# Shaping a minibinder against an Oribacterium YhcH/YjgK/YiaL protein

The target is a YhcH/YjgK/YiaL family protein from Oribacterium. Its binding site spans several strands and adjoining loops, mixing nonpolar and charged side chains.

Target sequence: MVFQNLKNHDKYDLSNERFQAAFQFLKREDLKQLEDGSYPILGEEVFAMVQSFETDMEKNRRFEAHDLYFDIQNLLEGEERIDVIDRSSCELIENPEGKDICFLEPKSAFSQMLLKAGDYLILSPEEAHRPAVAVQKPMPCRKVVVKVKL

Starting 72-residue minibinder: RRRRRPMTIAEAKAKIAELRAQLEEGERQGASDEDVNEYLIDPGGPPPPYIKTYRRYVRMRLKLLRLEAAAQ

Predicted structure:
């Protein structure tokens, strides 16, 4: 599932060889049995992170964005809410040094994406997102985040 | 690690409570230099305090989820 503001519809190529490698990884028969950790797919251009985490109430989660990579977030187990807003509708709050992440505050309404096992979401640098939000109450999840370089 | 008899739902819940208590105690002692979520998103440098306990806690929560689903 791709969720973007229409002004960004042709900003990025989502079918290139890097995305194809990413989706080939996500189609692995053993995907759900992978251990948590980082998995190189195509040098530094494409890599996956397998993560186990507990969701939290939205007040304890921050919106974030990335400048150098897309996220493909594929939920393997549990239920997760990911809040999404166009980055231009946010105010920058923090930009930690040496990491491809910044934290933002939404200045308008945002969308709530309710993910179940098997669902995926593609986030470009133009979408700020607040991941790991509880749907109702904190729940354990596993997901794969594939980073695809611009 | 040797294979063991599968854990019951009650045993999983008891272990979860124990691990949650350890995480809460760490938070009260100010062990929050690094955000666990930030480490999980970008795992560079040394792991944050309590990351090992946190991983055990989440794994046990996932195990409980699977046990409850199988019982339905």

All structures and binding outcomes here are computed, not measured in experiments.

Initially, the binder's second helix meets target Gln51, Arg61, Glu64, Lys99 and Ile101. Its third helix crosses target Ser52 to Glu54, Glu77, and Pro140 to Arg142. Each step alters the incumbent, the best design so far, and changes carry forward only where stated.

## Step 1: E38A

Binder Glu38 forms a salt bridge with target Lys99. Predicted binding after E38A is about the same. Alanine makes no lasting contact, suggesting that this bridge contributes little.

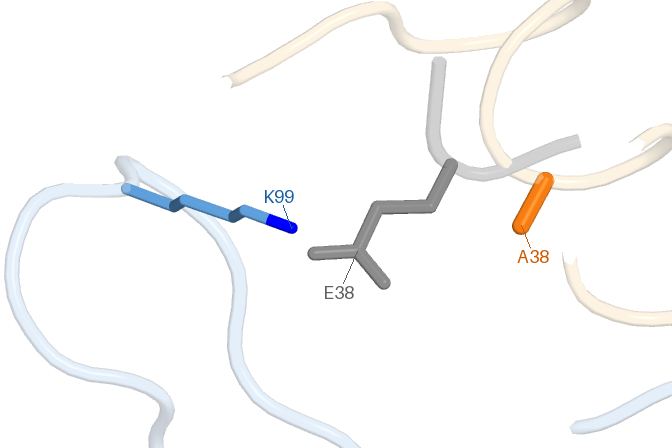
E38A beside target Lys99, with the old side chain gray, the new orange and the target blue. Throughout, dashed lines are the polar contacts of just the one model drawn; the text goes by what most predictions agree on, which may be fewer bonds.

## Step 2: Y57N/L62S

Binder Tyr57 hydrogen-bonds to target Glu54, while Leu62 rests against target Glu77, Pro140, Cys141 and Arg142. In silico, Y57N/L62S should lower affinity. No reliable pose emerges. Both smaller, polar replacements probably sacrifice packing, but their effects cannot be separated.

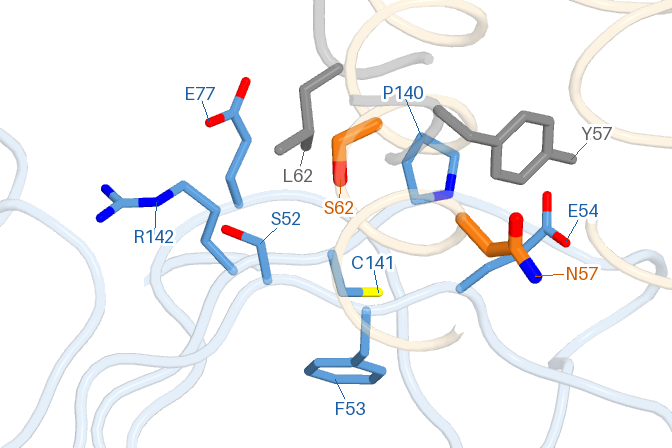
Y57N/L62S laid onto the earlier pose, near target Glu54, Glu77 and Pro140.

## Step 3: E38R/L62F

Binder Glu38 pairs with target Lys99, and Leu62 covers the patch around target Pro140. Judged against the incumbent, the variant's modelled hold is neither firmer nor looser. Phe62 keeps leucine's partners. Arg38 reaches target Glu94 and Phe103 but approaches target Arg62, so attraction and repulsion may cancel.

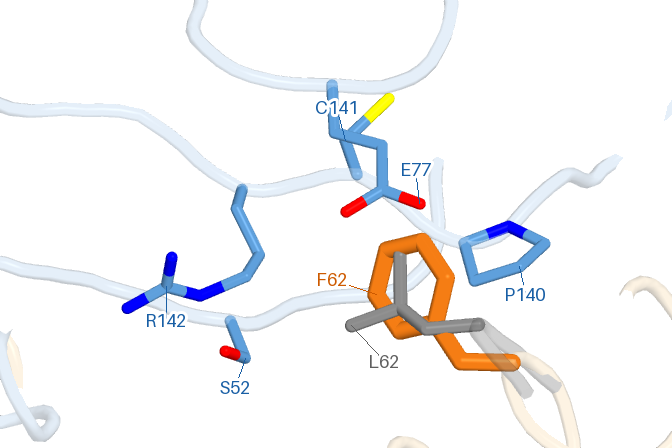
L62F with target Glu77, Pro140, Cys141 and Arg142.

## Step 4: I41V

Binder Ile41, in the second helix, touches target Glu64 and Ile101. The variant is predicted to bind on par with the incumbent. The shorter valine retains only Ile101, so the Glu64 contact appears dispensable.

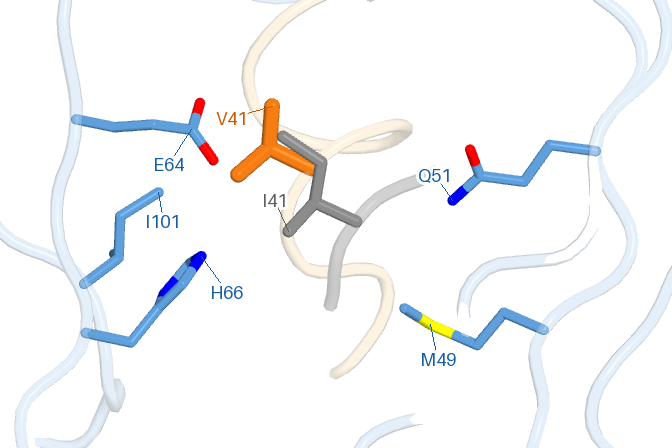
I41V near target Glu64 and Ile101.

## Step 5: D33N

Binder Asp33, also in the second helix, has no consistent target partner. Per the model, binding moves upward, and D33N is kept. Asn33 has no partner either, leaving the gain unexplained by contacts, although removing a negative charge near target Asp56 may ease repulsion.

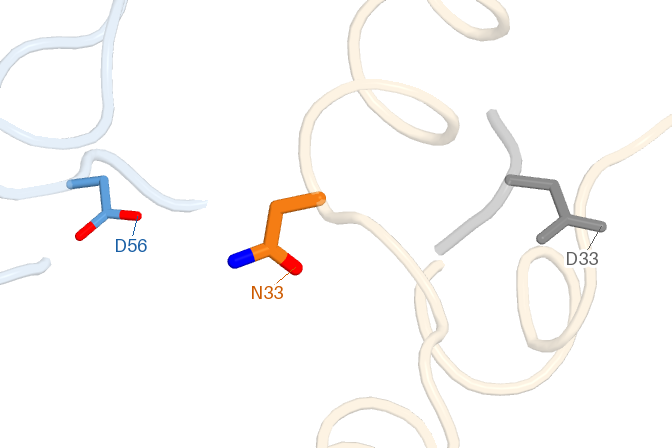
D33N near target Asp56, with the old binder laid onto the new pose.

## Step 6: Y57W

Binder Tyr57 leans on target Glu54 and hydrogen-bonds to it. Computed binding after Y57W is essentially unchanged. Tryptophan keeps the packing without the bond. New salt bridges, from binder Asp42 to target Lys99 and binder Arg55 to target Asp36, may offset losses here and elsewhere.

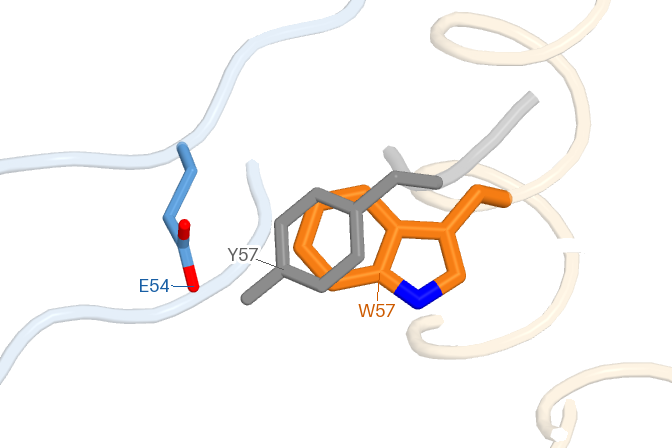
Y57W beside target Glu54.

## Step 7: L62R

Binder Leu62 contacts both target Glu77 and Arg142. In silico, L62R should reduce affinity. The arginine pairs with Glu77, but binder Arg66 loses its own bridge to that residue. The likely result is one bridge traded for another, with added repulsion from Arg142.

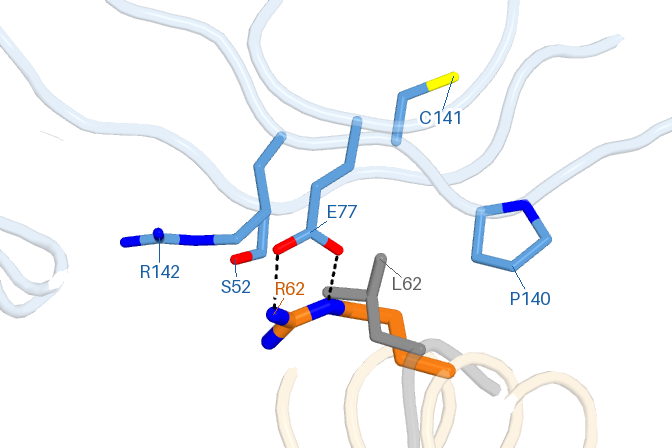
L62R with target Glu77 and Arg142.

## Step 8: E38W/L62F

Binder Glu38 bridges to target Lys99, while Leu62 occupies the target's Pro140 patch. The variant's predicted hold roughly matches the incumbent's. Trp38 lies against Lys99, and Phe62 again preserves leucine's contacts, suggesting that the patch accepts a plain aromatic ring.

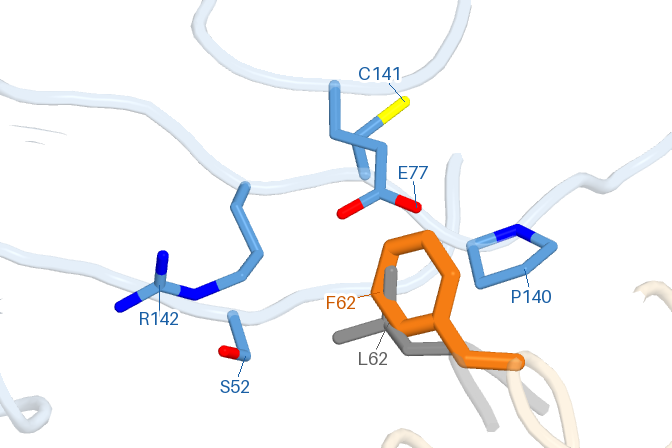
L62F against target Pro140, Cys141 and Arg142.

## Step 9: L62I

Binder Leu62 reaches target Glu77 and Cys141 as well as Pro140 and Arg142. The L62I variant is expected to bind more loosely than the incumbent. Isoleucine keeps only the latter pair, and the pose shifts. Branching closer to the backbone probably fits less well, despite equal size.

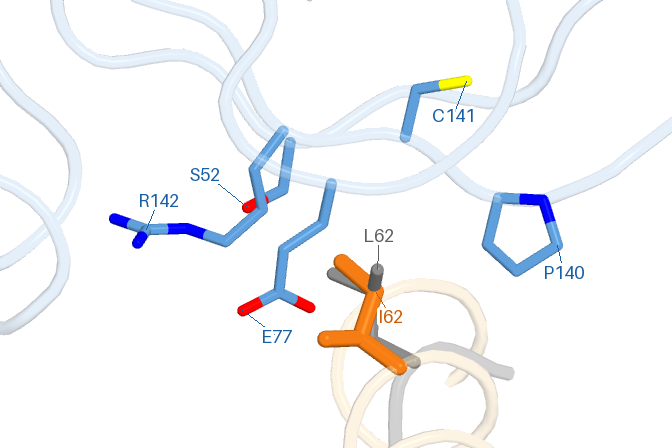
L62I near target Glu77, Pro140, Cys141 and Arg142.

## Step 10: L62Y

Binder Leu62 presents only hydrocarbon to the target's Pro140 patch. Per the model, binding after L62Y moves sharply downward. The binder cannot be placed with confidence. Since phenylalanine appears tolerated, the likely difficulty is tyrosine's hydroxyl, which may lack room or a hydrogen-bond partner.

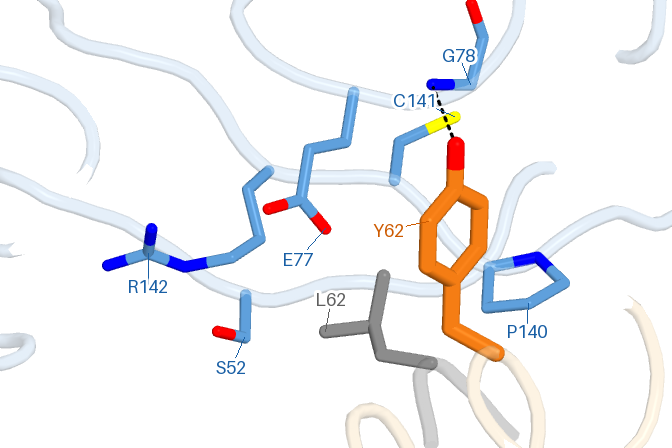
L62Y near target Glu77, Gly78 and Pro140.

## Step 11: E38D/L40I

Binder Glu38 pairs with target Lys99, and Leu40 now only grazes target Gln51. Predicted binding after E38D/L40I is stronger, and both changes are kept.

Asp38 bridges to target Arg61 and Arg62. The backbones of binder Ile40 and Ile41 hydrogen-bond to Gln51, Ile41 meets target Phe53, and binder Asn37 bonds to the backbone of target Glu54. The second helix seems better seated, though neither change can be credited alone.

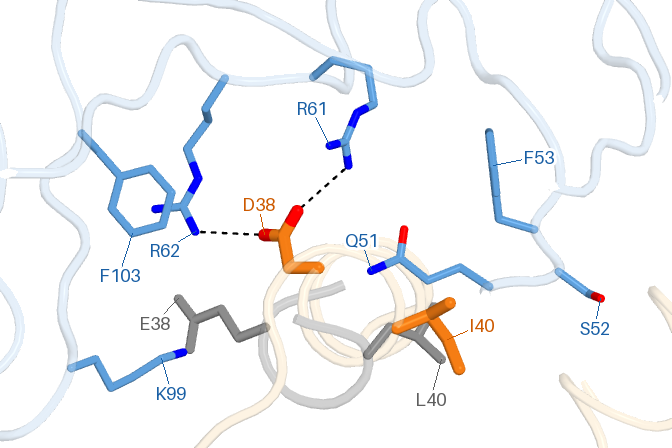
E38D/L40I with target Gln51, Arg61, Arg62 and Lys99.

## Step 12: Y57W

Binder Tyr57 still hydrogen-bonds to target Glu54. In silico, Y57W should raise affinity, and it joins the incumbent. Trp57 itself only brushes Glu54, but binder Asn37, Ile40 and Ile41 gain packing against target Glu54, Gln51 and Arg61, respectively. The benefit may be indirect and, given the neutral result in step 6, seems to depend on E38D/L40I.

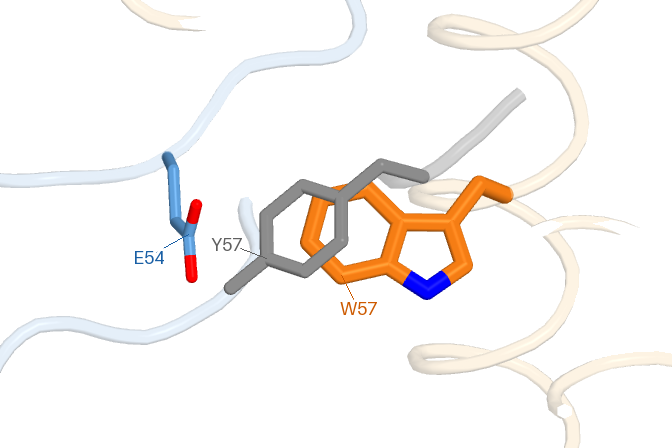
Y57W next to target Glu54.

## Step 13: I41L/D42R

Binder Ile41 touches target Phe53, Arg61 and Ala132, while Asp42, in the following loop, rests on target Ile101 near Glu64. Against the incumbent, the variant's modelled hold is looser. Leu41 keeps Phe53 and the backbone bond to Gln51 but loses the other packing. Arg42 bridges to Glu64 yet approaches target Arg61 and Arg62. Lost packing, repulsion or both could be responsible.

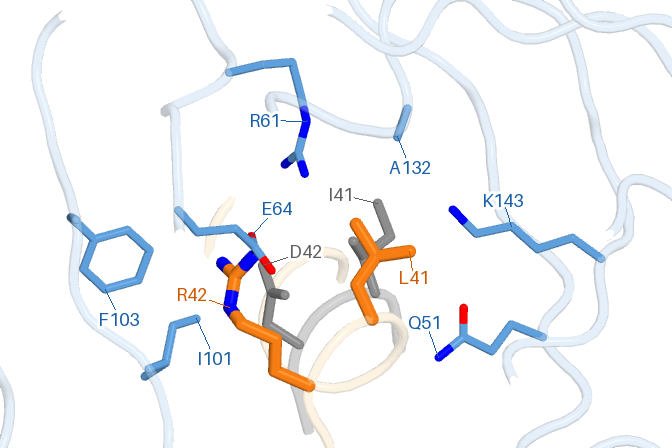
I41L/D42R near target Arg61, Glu64, Ile101 and Ala132.

## Step 14: R55K

Binder Arg55, in the third helix, lies against target Asp36 in a salt bridge. The R55K variant is predicted to bind far more loosely. Lysine scarcely reaches Asp36, and binder Arg59 switches to it from target Glu35. Charge alone seems insufficient, and arginine's reach and broad guanidinium group probably matter.

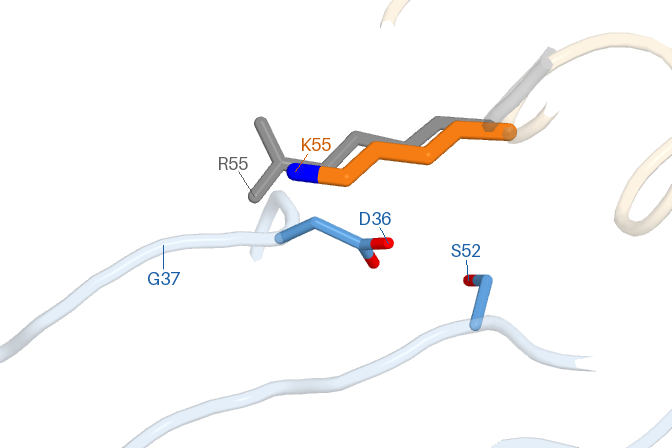
R55K with target Asp36, Gly37 and Ser52.

## Step 15: I41M/R55H

Binder Ile41 engages target Gln51, Phe53, Arg61 and Ala132, and Arg55 pairs with target Asp36. Per the model, binding moves downward. Met41 exchanges isoleucine's partners for target Lys143, while His55 touches Asp36 without a salt bridge. Either loss could explain the decline.

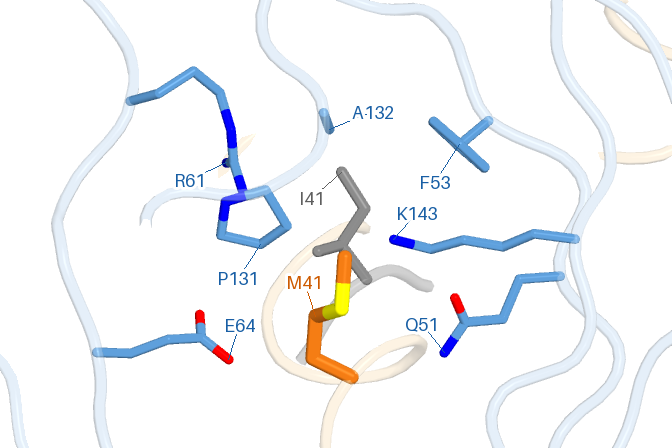
I41M near target Gln51, Phe53 and Lys143.

## Step 16: N37K/L62W

Binder Asn37 bonds to the backbone of target Glu54, and Leu62 sits on the target's Pro140 patch. Computed binding after N37K/L62W is much weaker. There is no dependable pose to interpret. Tryptophan may be too bulky, or lysine may forfeit the hydrogen bond.

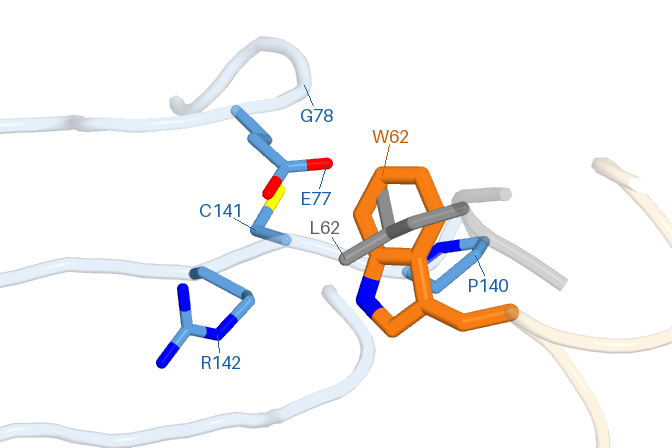
L62W near target Glu77, Pro140 and Arg142.

## Step 17: D42V

Binder Asp42 touches target Ile101, close to the like-charged target Glu64. In silico, D42V should lower affinity greatly. Valine contacts target Ile101 and Phe103, but binder Ile41 loses its backbone bond to target Gln51. Aspartate may support a loop shape worth more than the added nonpolar contact.

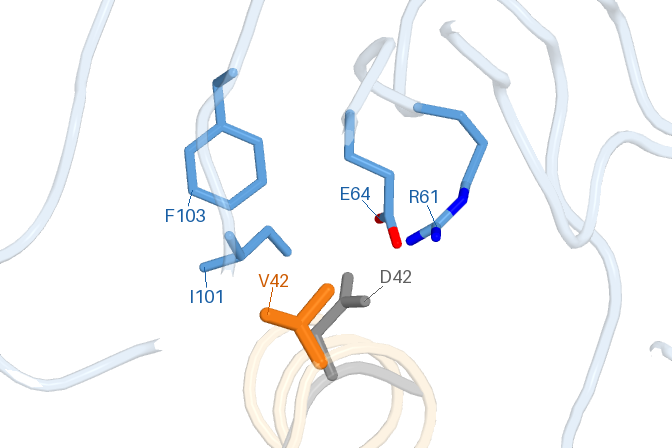
D42V with target Glu64, Ile101 and Phe103.

## Step 18: R3P/R20E

Binder Arg3, in the N-terminal loop, and Arg20, in the first helix, make no persistent target contact. Judged against the incumbent, the variant's predicted hold is firmer, and both changes are kept. Neither new residue engages the target, so contacts do not explain the gain.

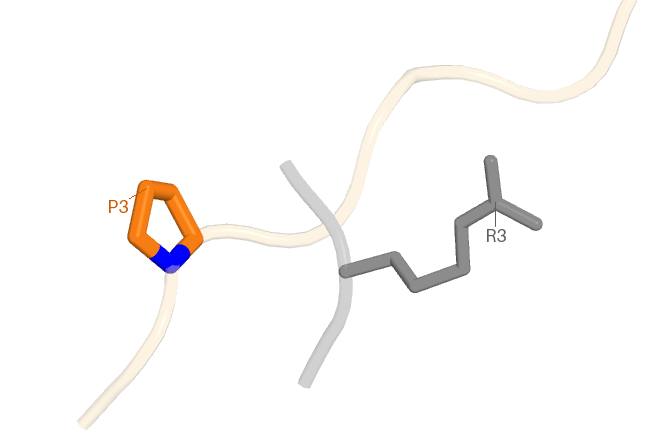
R3P, with the old binder laid onto the new pose and no target residue close enough to draw.

## The resulting design

The best design carries R3P/R20E/D33N/E38D/L40I/Y57W. It is predicted to bind far better than the start, with a confidently modelled interface.

Final sequence: RRPRRPMTIAEAKAKIAELEAQLEEGERQGASNEDVNDYIIDPGGPPPPYIKTYRRWVRMRLKLLRLEAAAQ

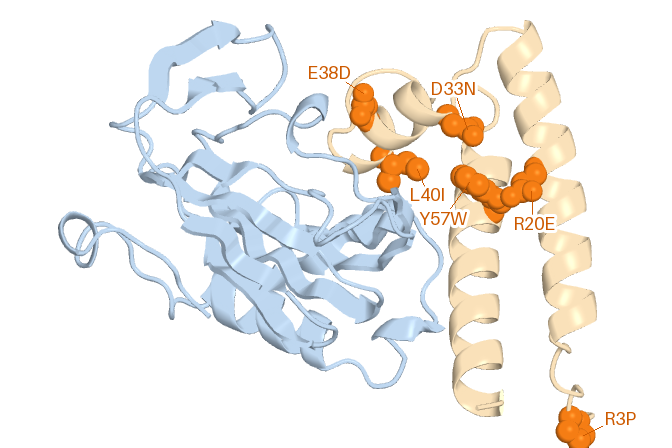
The final complex, with the target pale blue, the binder pale orange and the changed side chains as orange spheres.

## What this target wants from a binder

On the binder's third helix, the predictions favor leucine at 62 against the target's Pro140 patch and arginine at 55 against target Asp36. Binder Val58 adds nonpolar packing, while binder Arg59, Arg61 and Arg66 pair with target Glu35, Glu54 and Glu77, respectively.

Around the second helix, they favor binder Asp38 together with Ile40, facing target Arg61 and Gln51. Alongside these, binder Asn37 bonds to the target backbone, Ile41 covers target Phe53, and Asp42 rests on target Ile101. Binder Trp57 helps only once Asp38 and Ile40 are present. Neutral Asn33 and the Pro3/Glu20 pair are favored in the binder without steady contact.

The predictions argue against arginine, isoleucine and especially tyrosine at binder position 62, lysine at 55 and valine at 42. Serine or tryptophan at 62, asparagine at 57, histidine at 55, arginine at 42, leucine or methionine at 41 and lysine at 37 are also suspect, though each appears only in a paired change.